# Mutating an antibody Fv against the copper chaperone CopZ

CopZ is a small bacterial chaperone that carries copper to partner proteins. The site considered here spans a helix rich in charged residues, the C-terminal stretch after it and the neighbouring N-terminal strand.

Target sequence: MESVSINVQGMSCGHCVSAVEGSVSKLSGVSSVKVDLGANLVEVTFDKEAVSLEKIKAEIEEQGYDVVA

Starting Fv: VH: QVQLVQSGAEVKKPGASVKVSCKASGYDFLKSNIHWVRQAPGQGLEWMGRIHPGAGRTKYAPRLQDRVTMTRDTSTSTVYMELSSLRSEDTAVYYCARLRNYKPDYWGQGTTVTVSS VL: DVVMTQSPLSLPVTLGQPASISCKSSQSVEDDYGSISLNWFQQRPGQSPRRLIYWASHRDSGVPDRFSGSGSGTDFTLKISRVEAEDVGVYYCMQYLQTPYTFGQGTRLEIK

Backbone model:
Amino acid sequence: MESVSINVQGMSCGHCVSAVEGSVSKLSGVSSVKVDLGANLVEVTFDKEAVSLEKIKAEIEEQGYDVVA
Amino acid sequence: QVQLVQSGAEVKKPGASVKVSCKASGYDFLKSNIHWVRQAPGQGLEWMGRIHPGAGRTKYAPRLQDRVTMTRDTSTSTVYMELSSLRSEDTAVYYCARLRNYKPDYWGQGTTVTVSS
Amino acid sequence: DVVMTQSPLSLPVTLGQPASISCKSSQSVEDDYGSISLNWFQQRPGQSPRRLIYWASHRDSGVPDRFSGSGSGTDFTLKISRVEAEDVGVYYCMQYLQTPYTFGQGTRLEIK
């Protein structure tokens, strides 16, 4: 299991939390996801043998948010 | 089967507006961004912006930001792109597309918009 | 804006021979997480574009394995190991690291 904090712009409310946590948690290999609105972070724990960080980022971006460097 | 079906060709005068529709079917409309890309005759591709239909969140290319509006109707699974204050250089084929990494892309058939005086 | 520069812009190729298309970005399209935000598209005559490659090197489903993408940082390449008649068209690279997303000018591939 690995953990990562992903910097994400554009999240402003609890609806954003549900959308991101809902979509990312459905990826096979993701064990937990937590949005920290105050820090603009999405924190993900995942099995790198089952899911790639690229796929996790793609799901966040698909909700209409920007993953930033 | 995923399909994106666009409205028909348009001819406009400079200063007018155009609204192109893109009807989606075959997937969960609310969960994927739709992008708009245009192509002037004999030219390359230009990204105009994207809309997330579930939330209505939009992001526009800065050089079009003051003239472009993207909206959706969730009851008909349709997105719209409206471009105002048309100029001759807006003559192009306008595409809607669903572009997701690691999943197949889908494109509308294109809508030709001609702006002539 | 990130400028994407393709070369060559015109690429006549003998059927069955390899082809190579270069795409250079004005700044890195790799994020801090190591992901490369670069796609390659094909547009056949009279058709909508079709994606061939995402993340610089990953072929989309249904894309023949004679297509391959490579590169990092600012320098990217699309290769076709053996050009077939159906490969005629215009090829575009696109960066999507930051908005506005930007395309290269296109490379027109023709059979000579």

The structures and binding effects below all come from a model that predicts complexes and rates their interfaces, so nothing is measured. Numbering is sequential along each chain. Antibody residues carry VH or VL, and unprefixed residues belong to CopZ. Each round mutates the reference, meaning the best design so far, and is compared with it.

## CDR-L1 at the chain ends, CDR-H2 at the helix tip

Round 1 tests VL Y33D. The tyrosine rests against Ile6, Leu53 and Lys57 and hydrogen-bonds to the Asn7 backbone. The mutation is predicted to weaken binding. No reliable pose emerges, but a short, charged side chain is probably a poor substitute on this largely hydrophobic patch.

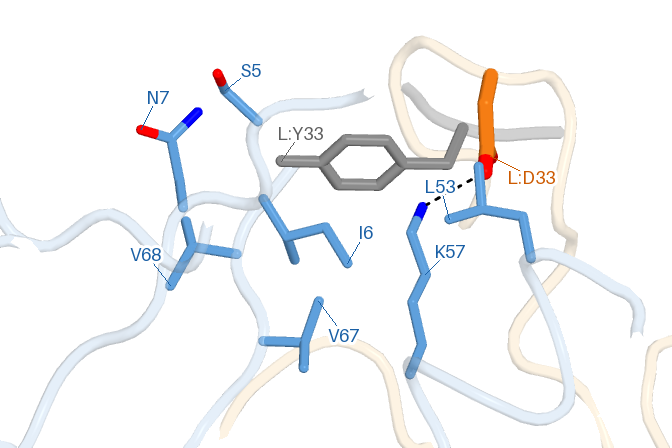
VL Y33D near Ile6, Leu53 and Lys57, with the old side chain gray, the new one orange and target residues blue. Throughout, dashed lines are the polar contacts of just the one model drawn; only those that persist from model to model count as bonds in the text.

Round 2 combines VH K103R + VL D32E. The lysine has no steady partner on CopZ, while the aspartate touches Ala69. The modelled interface deteriorates. Both mutations conserve charge, and the complex is too uncertain to explain the loss.

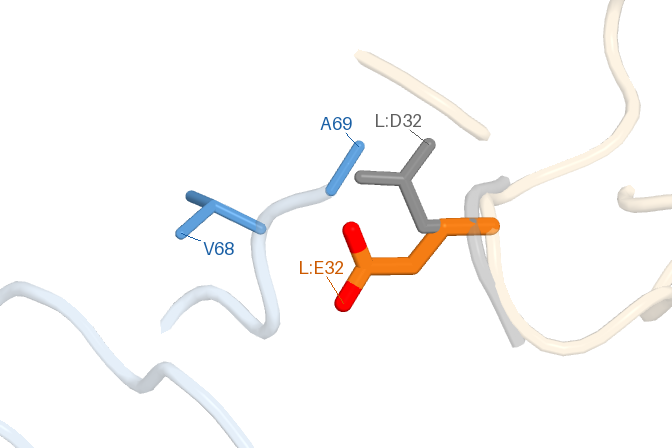
VL D32E beside Val68 and Ala69.

In round 3, VH H52I replaces a histidine that hydrogen-bonds to the Glu62 backbone and leans on Gln63. Predicted binding weakens, and the Fv cannot be placed with confidence. Isoleucine's side chain cannot make that hydrogen bond, which may be why.

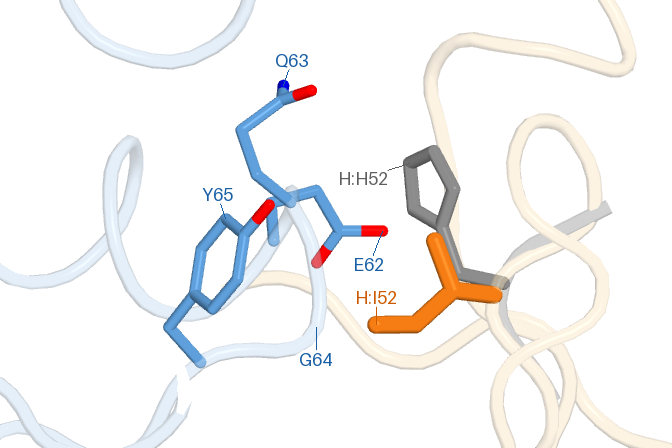
VH H52I overlaid on the earlier pose, near Glu62 and Gln63.

Round 4 reverses the charge next to Ala69 with VL D32K. The modelled interface improves, making this the reference. The lysine stays against Ala69 and adds a backbone-to-backbone hydrogen bond with it, plus a hydrogen bond to Asn7. VL Leu97 now reaches Ala69 too. A positive charge plausibly suits the C-terminus better than aspartate or glutamate does.

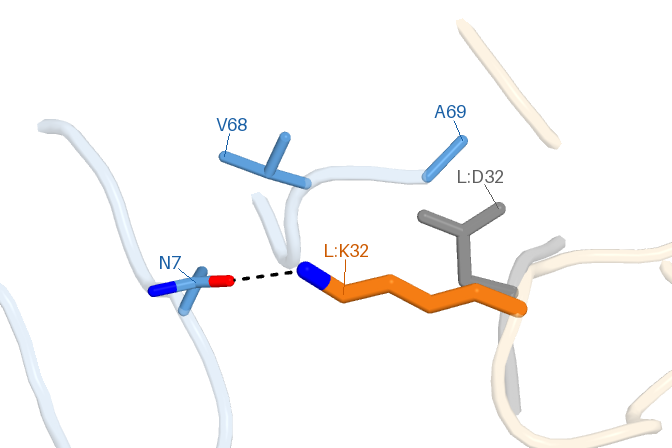
VL D32K with Asn7, Val68 and Ala69.

## Along the helix

Round 5 pairs VH A55N + VL S35T. The alanine makes no lasting contact, and the serine touches and hydrogen-bonds to Lys57. Together the mutations are predicted to strengthen binding, and both are kept. VH Asn55 hydrogen-bonds to the Gln63 backbone, while VH Arg57 loses its bonds to that backbone and Tyr65. VL Thr35 retains the Lys57 bond and packs against Glu54. Either new contact could account for the gain.

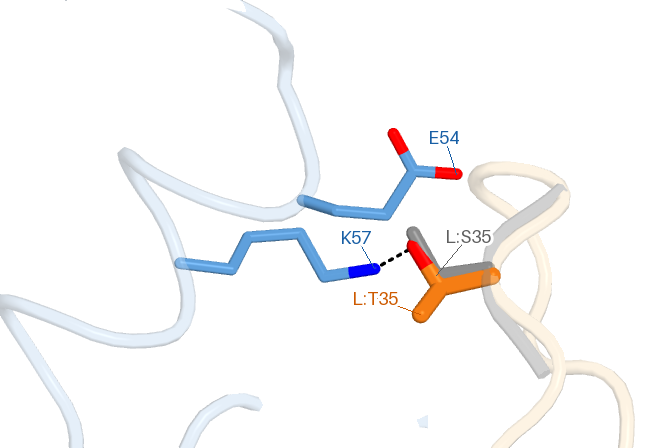
VL S35T beside Glu54 and Lys57.

Round 6 tries VH H52F + VL T35D. The histidine contacts the Glu62 backbone, Gln63 and Gly64, and the threonine contacts Glu54 and Lys57. The modelled interface deteriorates sharply, leaving no dependable pose. Phenylalanine lacks histidine's polar atoms and aspartate may repel Glu54, but their effects cannot be separated.

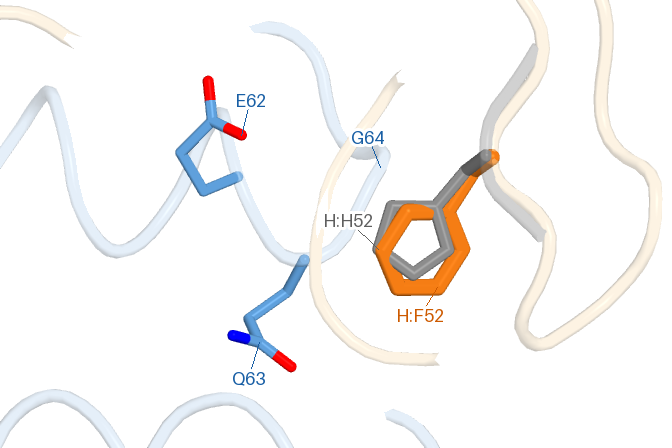
VH H52F overlaid on the earlier pose, by Glu62, Gln63 and Gly64.

Round 7 introduces VH R100K + VL Y33F. The arginine forms a salt bridge with Glu59 and lies against Glu62. The tyrosine touches Ile6, Leu53, Lys57 and Val67 and bonds to the Asn7 backbone. Binding is predicted to weaken greatly. Lysine keeps only the Glu62 contact, while phenylalanine packs against Val4, Ile6, Leu53 and Lys57 without the Asn7 bond. Each conservative swap thus loses a polar link, and either loss could matter.

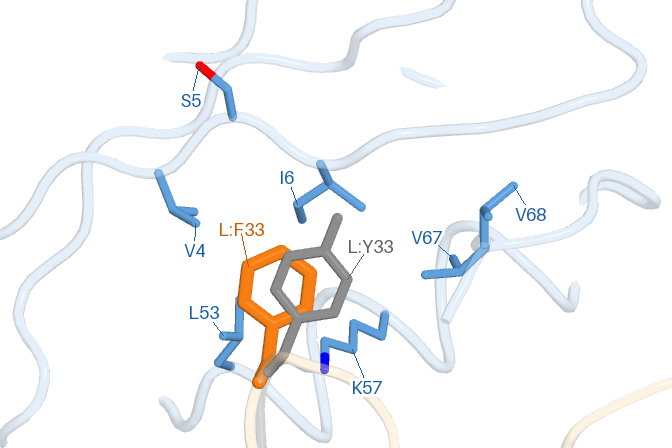
VL Y33F among Val4, Ile6, Leu53 and Lys57.

Round 8 makes VL T35V, changing the threonine that touches Glu54 and hydrogen-bonds to Lys57. This is predicted to strengthen binding, and valine joins the reference. It lies against Leu53, Glu54 and Lys57, suggesting that nonpolar packing is worth more here than the hydrogen bond. Even charged residues offer carbon chains to pack against.

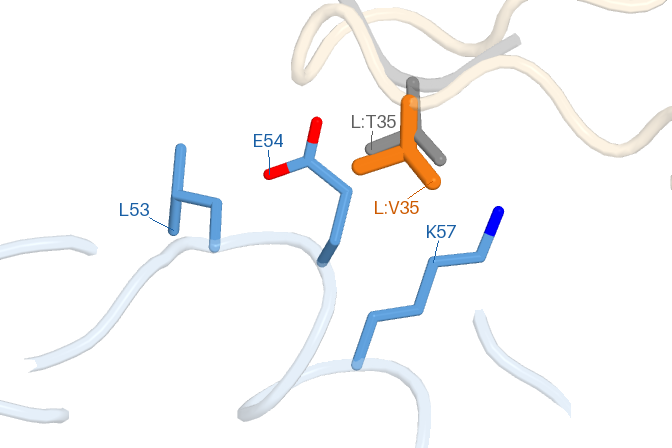
VL T35V against Leu53, Glu54 and Lys57.

Round 9 brings VL D31Y + VL W55R. The aspartate salt-bridges to Lys57 and touches Ala69, while the tryptophan covers Glu54 and Lys55. The modelled interface deteriorates severely, and the pose shifts. VL Tyr31 meets Leu53, Lys57 and Val67, and VL Arg55 keeps only Glu54. New hydrogen bonds from CDR-H3 apparently cannot offset the losses, which include the salt bridge and hydrogen bonds to Glu59 and Ala69.

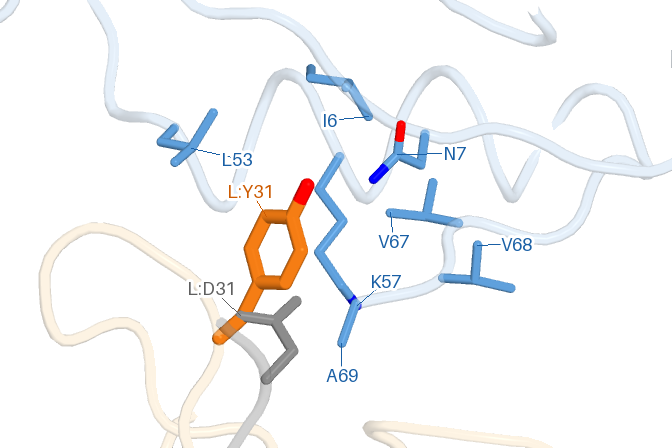
VL D31Y near Leu53, Lys57, Val67 and Ala69.

Round 10 tests VH Y102V + VL W55F. The tyrosine lies on Lys55 and Ala58 and hydrogen-bonds to Glu59, and the tryptophan sits on Glu54 and Lys55. Predicted binding weakens markedly. There is no trustworthy pose to inspect, though smaller side chains would probably cover less of the helix.

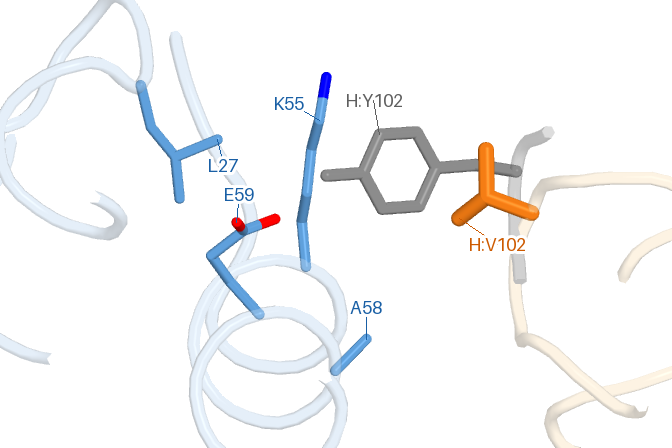
VH Y102V facing Lys55, Ala58 and Glu59.

In round 11, VH R100N + VL L97W replaces the arginine at Glu59 and Glu62 and the leucine at Ala69. The pair is predicted to weaken binding substantially. Asparagine hydrogen-bonds to Glu62, but the Glu59 salt bridge is gone. Tryptophan touches Ala69 while VL Asp31 and VL Lys32 lose it, so both lost charge and crowding are possible causes.

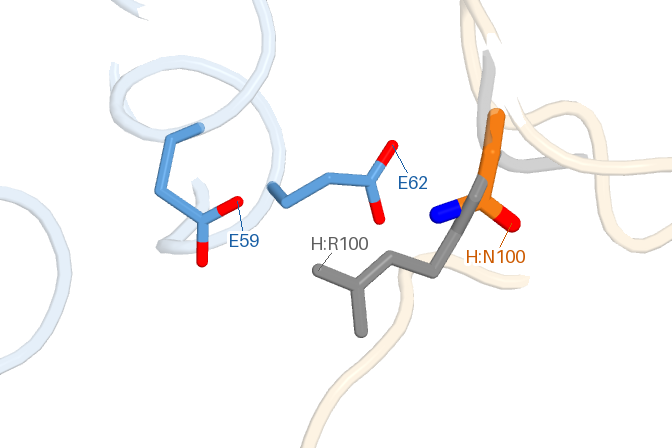
VH R100N beside Glu59 and Glu62.

## The patch between strand and helix

Round 12 tries VL Y33N. In the current reference, the tyrosine nestles against Val4, Ile6 and Val67 and bonds to the Asn7 backbone. The modelled interface deteriorates badly, with no convincing placement. An amide can hydrogen-bond but probably cannot replace the ring's reach and surface.

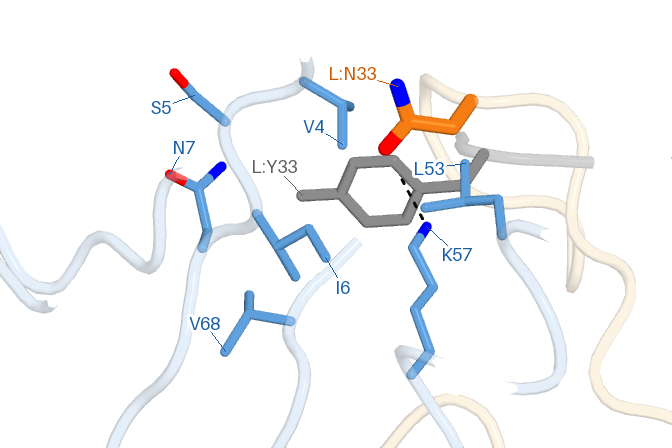
VL Y33N near Val4, Ile6 and Asn7.

Round 13 puts glycine on the same patch with VL Y33G. Binding is expected to weaken greatly, and the pose is unresolved. Removing the side chain likely leaves the patch uncovered and may loosen the loop.

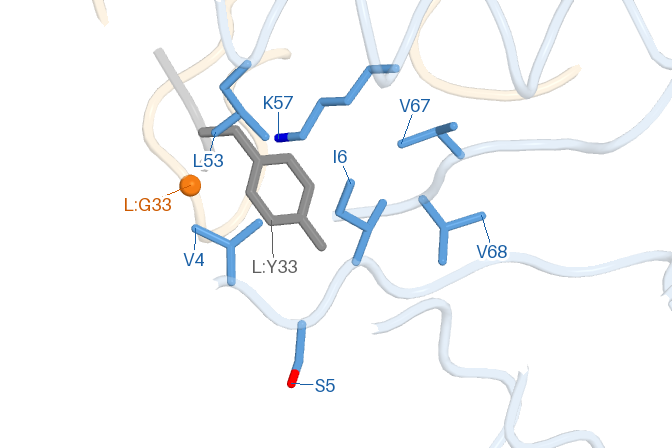
VL Y33G by Val4, Ile6 and Val67.

Round 14 repeats VL Y33D, now against those same tyrosine contacts. The modelled interface deteriorates, though less than with asparagine or glycine. Aspartate touches Leu53 and salt-bridges to Lys57, while VL Lys32 loses its hold on Ala69. The bridge may partly compensate for the missing ring.

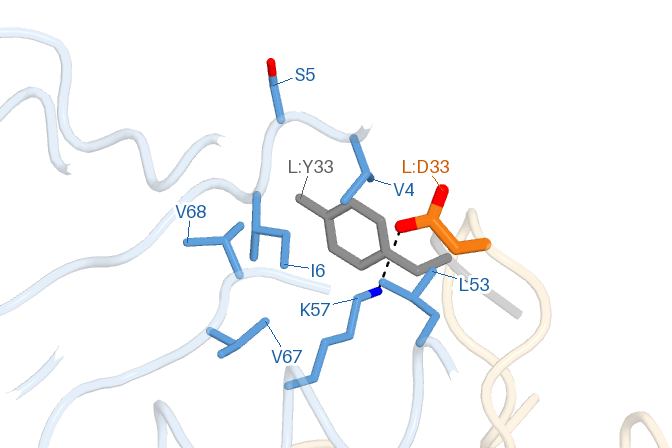
VL Y33D with Ile6, Leu53 and Lys57.

## The CDR3 and CDR1 loops

Round 15 combines VH Y102W + VL K32N. The tyrosine contacts Lys55, Ala58 and Glu59, and the lysine engages Asn7 and Ala69. Predicted binding weakens sharply, and no clear pose is found. Tryptophan may fit poorly without tyrosine's hydroxyl, or asparagine may lack the necessary reach and charge.

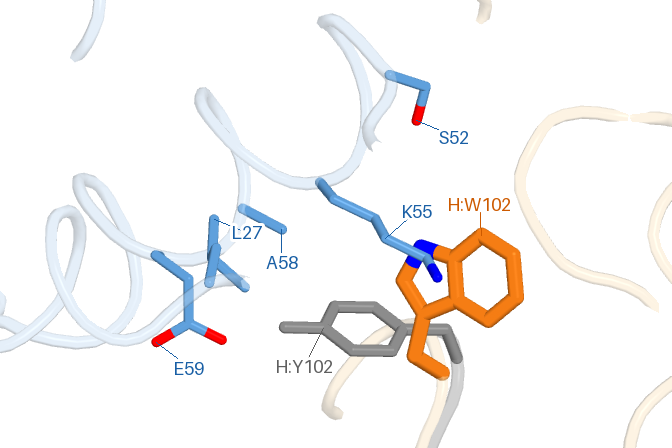
VH Y102W overlaid on the earlier pose, near Lys55, Ala58 and Glu59.

Round 16, VH N101Q + VL Y96R, changes two residues without consistent target contacts. The modelled interface improves, and both mutations carry forward. VH Gln101 rests on Ala58 and VL Arg96 just grazes Glu62, while VL Val35 loses Leu53. Glutamine's extra length or added positive charge near the helix's acidic end could be responsible.

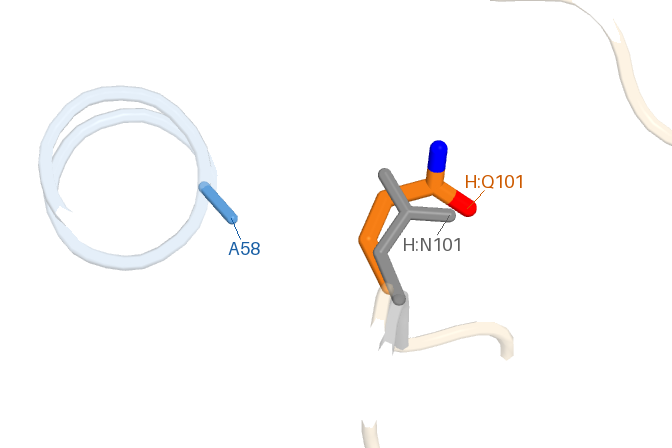
VH N101Q next to Ala58.

Round 17 tests VH N33D + VL Y33E. The asparagine hydrogen-bonds to the Glu61 backbone and, through its own backbone, to Glu62. The tyrosine still contacts Val4, Ile6, Asn7 and Val67. These mutations are predicted to weaken binding greatly. VH Asp33 only brushes Glu61 and Gly64, while VL Glu33 touches Leu53 and pairs with Lys57. Hydrogen bonds to Glu61 and Glu62 form elsewhere, but VH Arg100 and VH Tyr102 lose their bonds to Glu59. Repulsion from the helix glutamates and the vacated hydrophobic patch are both plausible causes.

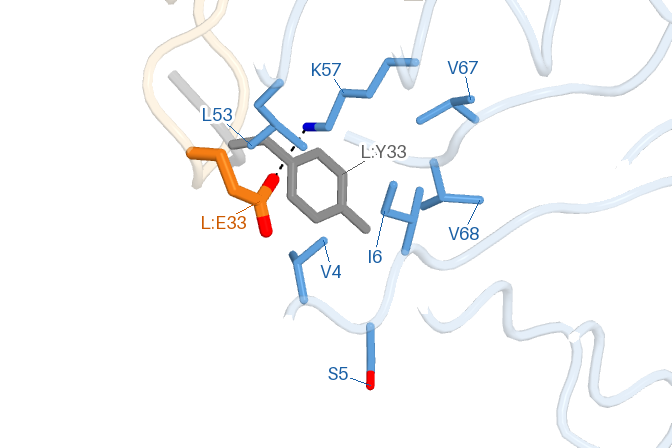
VL Y33E among Ile6, Leu53, Lys57 and Val67.

## The whole interface

The best design is the round 16 reference, predicted to bind far more strongly than the start. It carries VH A55N + VH N101Q + VL D32K + VL S35V + VL Y96R.

Final Fv: VH: QVQLVQSGAEVKKPGASVKVSCKASGYDFLKSNIHWVRQAPGQGLEWMGRIHPGNGRTKYAPRLQDRVTMTRDTSTSTVYMELSSLRSEDTAVYYCARLRQYKPDYWGQGTTVTVSS VL: DVVMTQSPLSLPVTLGQPASISCKSSQSVEDKYGVISLNWFQQRPGQSPRRLIYWASHRDSGVPDRFSGSGSGTDFTLKISRVEAEDVGVYYCMQRLQTPYTFGQGTRLEIK

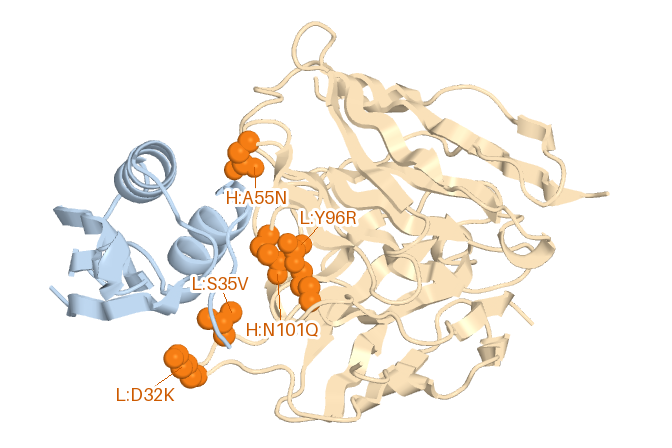
The final complex, with CopZ pale blue, the Fv pale orange and side chains that differ from the start as orange spheres.

Single mutations show most clearly what the predictions favor. VL Tyr33 supplies a ring for the Val4, Ile6 and Val67 patch, along with a bond to the Asn7 backbone. VL Lys32 suits the C-terminus, VL Val35 offers compact nonpolar packing against the helix, and VH His52 provides a hydrogen bond at the helix tip.

Paired mutations give less direct support for matching the helix's charges, with VH Arg100 at Glu59 and VL Asp31 at Lys57. They also favor aromatic cover from VH Tyr102 and VL Trp55, and the combinations containing VH Asn55, VH Gln101 and VL Arg96. VH Arg50 and VH Lys59 form salt bridges with Asp66 but remain untested.

The predictions argue against small or acidic replacements for VL Tyr33, purely hydrophobic side chains in place of VH His52, and new acids beside the helix glutamates. Even conservative swaps deserve caution when they remove a salt bridge or a hydrogen bond to CopZ's backbone.